# Side-chain replacements in a nanobody against a MIP18 family-like protein

The starting design was a nanobody (VHH) that sat across an acidic helix and neighbouring strand of its target, a MIP18 family-like domain-containing protein from Lactobacillaceae.

Target: MLREAAKLSKTETAVMTALADVIDPELGIDMVNLGLIYNVTVVDGHCDIAMTLTTMGCPLGNMLDDAITEAALSVDGVTECDIHLVWEPAWNMGMMTRYAKVALGIHE

Starting nanobody: QVQLQESGGGLVQAGGSLRLSCAASGSDYRLFPAGWYRQAPGKEREQVAGISSGGTTKYADSVKGRFTISRDNDTVYLQMNSLKPEDTAVYYCAAALKSRYRPGYARRYWGQGTQVTVSS

However plausible, all structures and binding effects here were predicted, not measured. Numbering is sequential along each chain, not by an antibody scheme.

In CDR3, Gly104, Ala106 and Arg108 paired backbone to backbone with target Ile83, Cys81 and Thr79. Binder Arg30, Lys98 and Arg102 formed salt bridges to target aspartates, while binder Ser53 hydrogen-bonded to target Glu70. Each design was built on the best so far, called the reference.

## P103E, G104P and R108N

After these replacements, the nanobody was predicted to bind far more loosely. No reliable pose emerged. Proline lacks an amide hydrogen and restricts the backbone, so it may have disrupted pairing with target Ile83, though it was not tested alone.

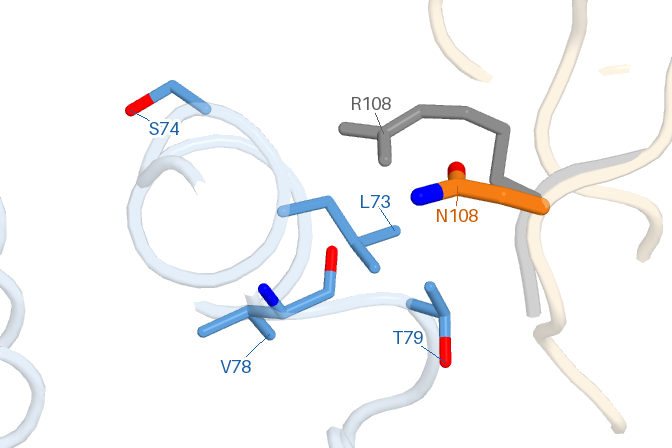
R108N overlaid on the earlier pose, with the old side chain gray, the new orange, and target Leu73, Val78 and Thr79 blue. Throughout, dashed lines are the polar contacts of just the one model drawn; the text counts only contacts that most of the models share.

## F32A, P33N, S53N and P103K

With this set, predicted binding went down. Binder Ala32 lost the phenylalanine's packing against target Asp66. Binder Asn53 hydrogen-bonded to target Asp66 instead of Glu70, and a new bond from binder Asn33 to that glutamate apparently did not compensate.

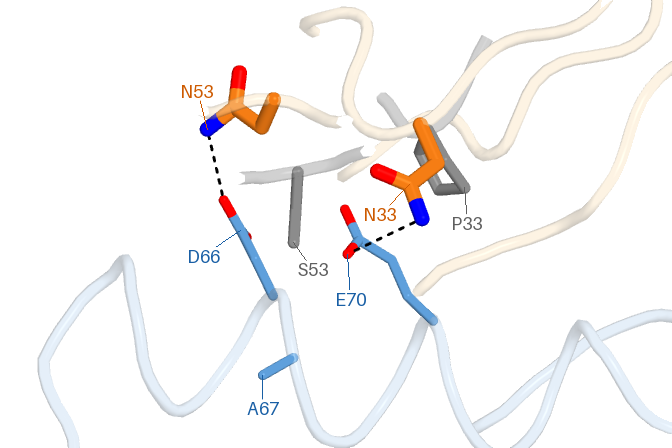
S53N and P33N beside target Asp66 and Glu70.

## S53K, Y105Q and A106M

One would expect this design to bind far more weakly than the reference. It could not be placed with confidence. Binder Ala106 had rested against target Thr69, where methionine may not have fitted, and the tyrosine ring covering target Glu80 and Asp82 was gone.

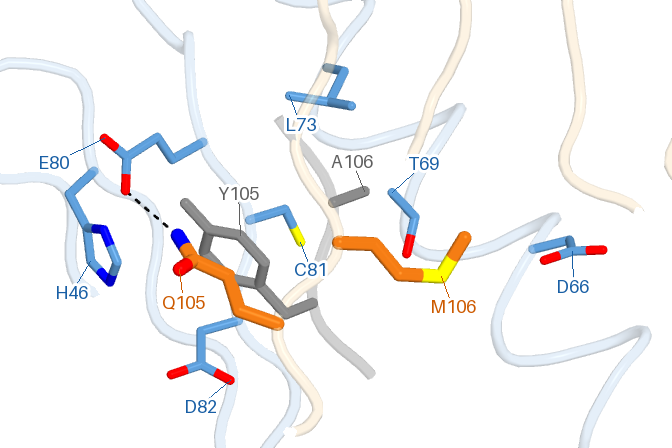
A106M and Y105Q near target Thr69, Glu80 and Asp82.

## F32L and G104L

Following these replacements, the modelled complex was more stable, and this design became the reference. Binder Leu32 still lay against target Asp66. Leu104 gave up glycine's hydrogen bond to target Asp65 but kept the backbone pairing and packed against target Asp65 and Ile83, plausibly burying more surface.

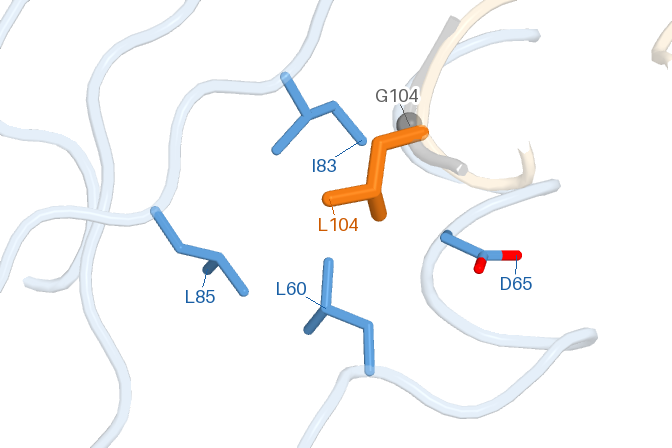
G104L beside target Asp65 and Ile83.

## R30Q, R102K, P103F and A106V

After these changes, predicted binding was far looser, with no dependable pose. Glutamine removed the charge that had paired with target Asp66, and branched valine may have crowded the backbone pairing at target Cys81.

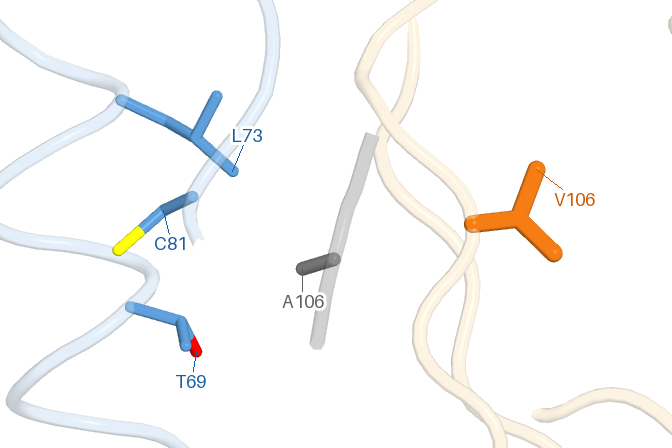
A106V overlaid on the earlier pose, near target Thr69 and Cys81.

## L97F and L104G

Computed binding went down with this pair. Binder position 97 made no lasting contact either way. Glycine kept the backbone bond to target Ile83 but lost leucine's packing, and binder Lys98 lost its salt bridge to target Asp66; either loss could have mattered.

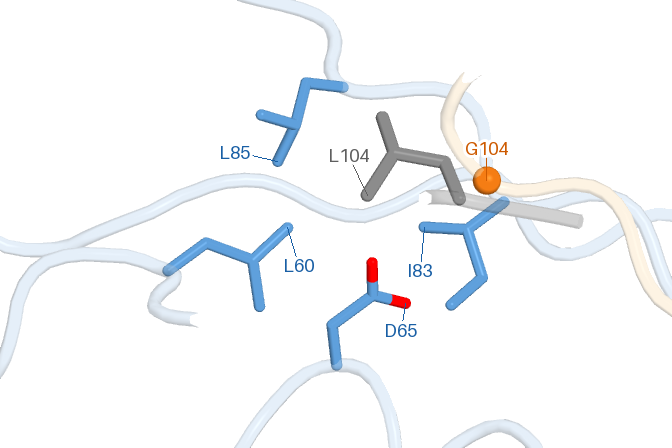
L104G beside target Asp65 and Ile83.

## K98R and A106H

This design was expected to bind far more weakly than the reference. Its placement was uncertain. Binder Lys98 had engaged target Asp65, Asp66 and Thr69, with binder Ala106 against the same threonine, so two larger side chains may have overfilled that spot.

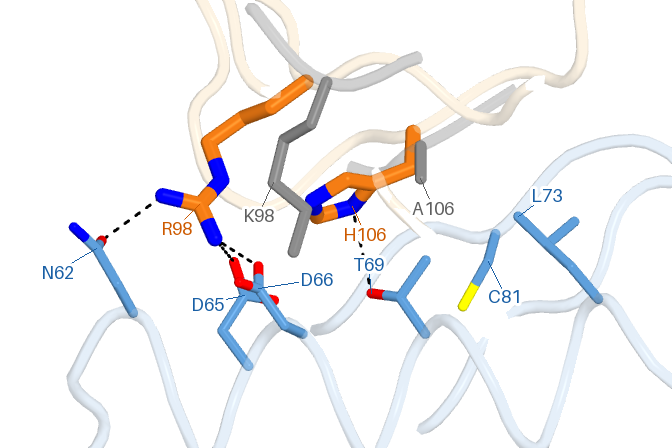
A106H and K98R near target Asp65, Asp66 and Thr69.

## P33M, G54I, Y101E and L104G

Following these replacements, the predicted complex was more stable, making this the new reference. Binder Met33 reached beyond target Glu70 to Leu73, and binder Leu32 added packing against target Thr69 and Glu70. Binder Ile54 and Glu101 made no persistent contact. Broader nonpolar coverage of the helix may have outweighed the loss of Leu104.

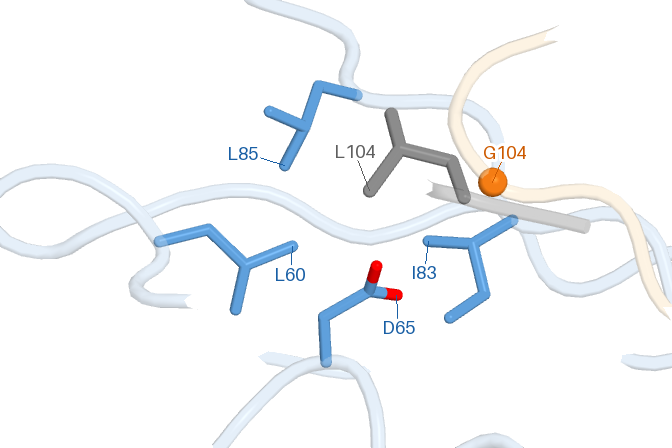
L104G near target Leu60, Asp65 and Ile83.

## M33E, A96M, G104L and A106W

After this set, the nanobody was predicted to bind far more loosely, and no convincing pose was found. Leucine had been tolerated at binder position 104, so likelier causes were a negative charge beside target Glu70 and a bulky tryptophan beside target Cys81.

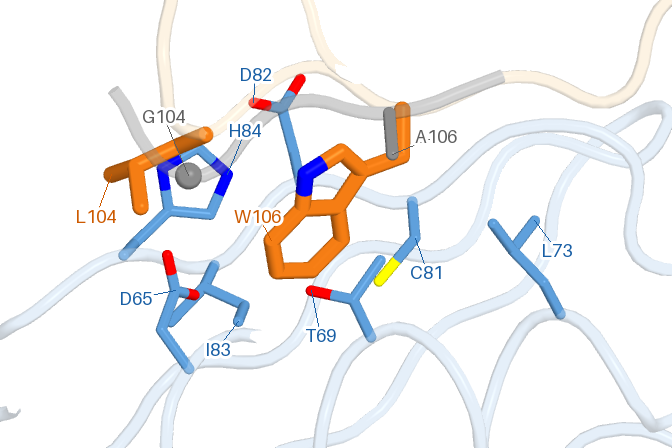
A106W and G104L overlaid on the earlier pose, near target Thr69, Cys81 and Ile83.

## S52Q, R102I and R107E

Predicted binding fell sharply with these replacements. Binder Ile102 lost the salt bridge to target Asp82, while binder Glu107 put a like charge beside target Glu80. Both probably suited this acidic strand poorly. Binder position 52 still only grazed target Glu70.

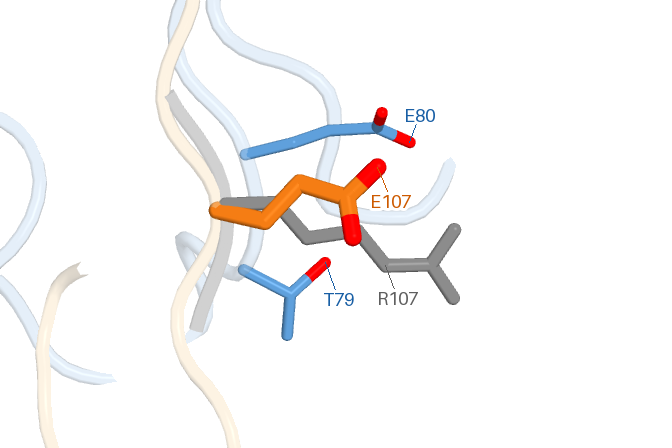
R107E beside target Thr79 and Glu80.

## S52A and R108S

One would expect far weaker binding from this design than from the reference. It gave no trustworthy pose. Binder Ser52 had hardly touched the target, whereas Arg108 had lain against target Leu73, so shortening the arginine seemed the likelier cause.

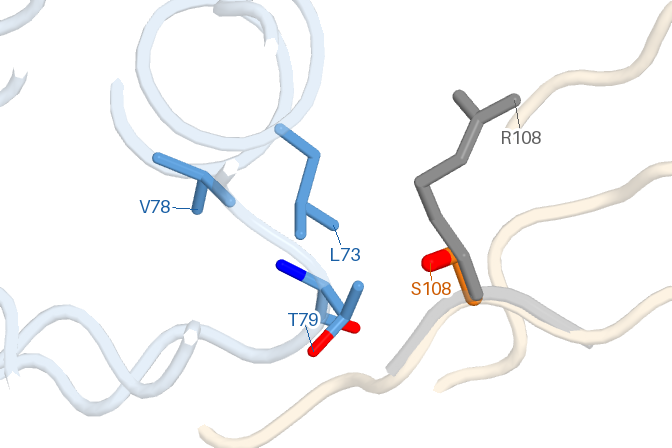
R108S overlaid on the earlier pose, near target Leu73 and Thr79.

## D28G, Y29W and A96G

Following these changes, the computed complex was more stable, and all three were carried forward. Binder positions 28 and 29 had no regular target contact, and 96 only brushed target Leu73, before and after. Elsewhere, binder Gly104 gained a hydrogen bond to target Asp65 and binder Tyr105 packed against target Cys81. The loops may have resettled, but the replaced residues' own contacts did not explain the gain.

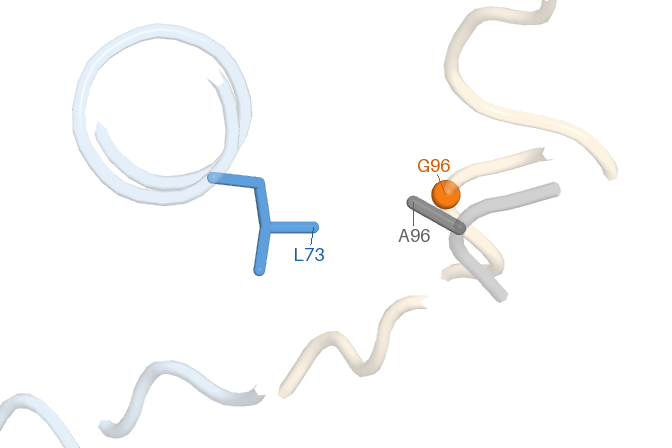
A96G beside target Leu73.

## R30N, S53T, P103L and Y105H

After these replacements, modelled binding was looser. Binder Asn30 lost the salt bridge to target Asp66, and His105 hydrogen-bonded to target Asp82 instead of Glu80. Binder Thr53 preserved the bonds to target Glu70, and Leu103 added packing against target Asp65, apparently without covering the losses.

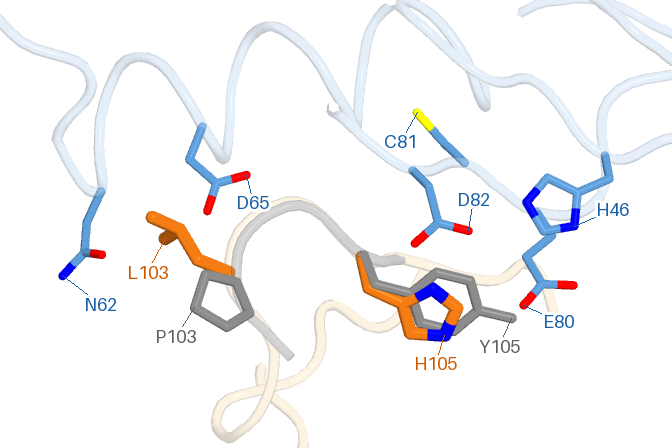
Y105H and P103L near target Asp65, Glu80 and Asp82.

## L32Y, M33R, S52M and R108L

With this set, computed binding dropped steeply. Binder Tyr32 added hydrogen bonds to the helix and Met52 packed against target Glu70. However, Arg33 lost methionine's packing on target Leu73, and Leu108 could not hydrogen-bond to that residue's backbone as arginine had. Those losses may have dominated.

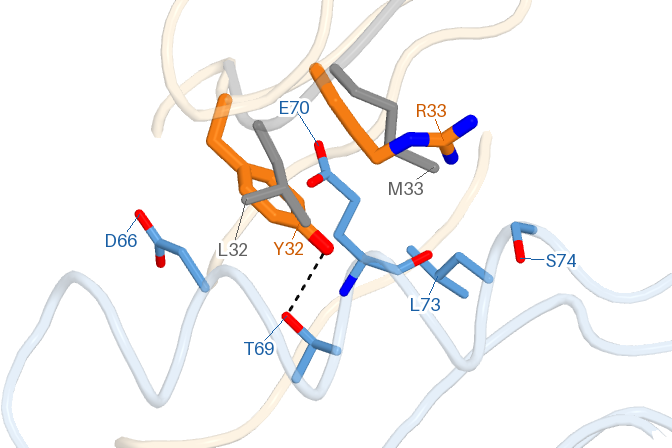
L32Y and M33R near target Thr69, Glu70 and Leu73.

## R30H, L32Y, S52R and K98R

This design was expected to bind far more weakly than the reference. No pose was well supported. Histidine probably weakened the charge pairing with target Asp66, while three enlarged side chains may have crowded the helix.

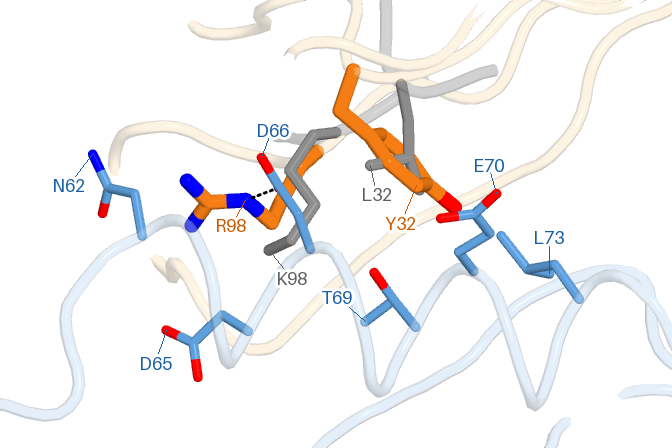
L32Y and K98R near target Asp65, Asp66 and Glu70.

## R107I and R108Q

Following this pair, the predicted complex was less stable. Binder Gln108 retained arginine's contacts with target Leu73 and Thr79, whereas Ile107 lost the salt bridge and packing with target Glu80, making it the likelier cause.

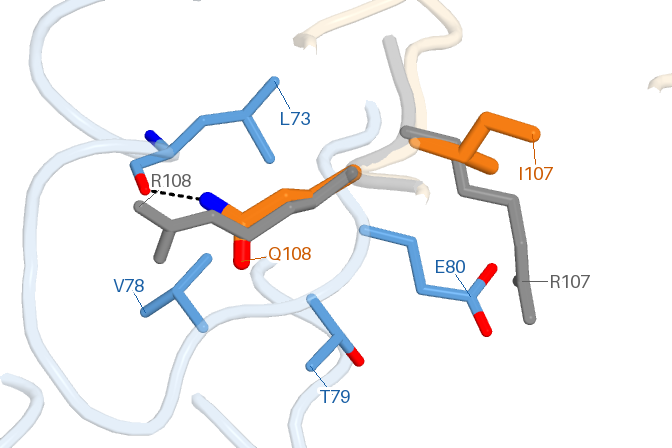
R108Q and R107I beside target Leu73, Thr79 and Glu80.

## The overall best design and what the target wanted

The best design carried D28G, Y29W, F32L, P33M, G54I, A96G and Y101E. Its interface was confidently modelled, and its predicted binding was far better than the starting design's.

Final nanobody: QVQLQESGGGLVQAGGSLRLSCAASGSGWRLLMAGWYRQAPGKEREQVAGISSIGTTKYADSVKGRFTISRDNDTVYLQMNSLKPEDTAVYYCAAGLKSRERPGYARRYWGQGTQVTVSS

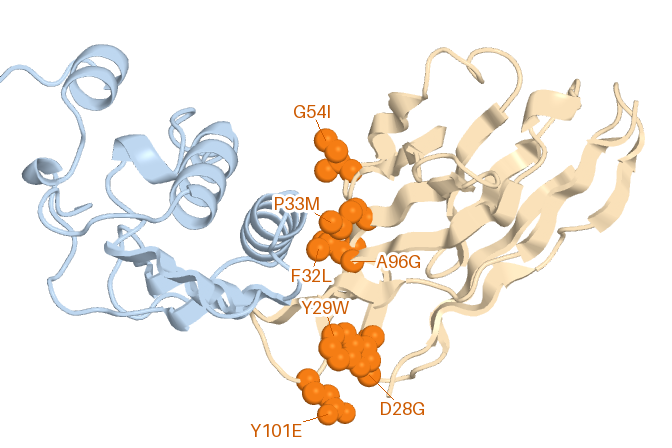
The final complex, with the target pale blue, the binder pale orange and changed side chains as orange spheres.

The predictions favored CDR3 backbone pairing with the target strand through binder positions 104, 106 and 108. Glycine or leucine served at 104, small alanine was preferred at 106, and a long hydrogen-bond donor suited 108. Positive charges at binder Arg30, Lys98, Arg102 and Arg107 matched target Asp66, Asp65, Asp82 and Glu80, respectively. The favored binder also covered the helix with nonpolar Leu32 and Met33, offered target Glu70 a small hydroxyl side chain at 53, and laid Tyr105 over the strand.

The predictions disfavored enlarging binder positions 98 or 106, putting proline at 104, shortening Arg108, removing salt bridges, or facing the target's acids with more acid. Because every design combined replacements, these preferences for single positions remained inferences.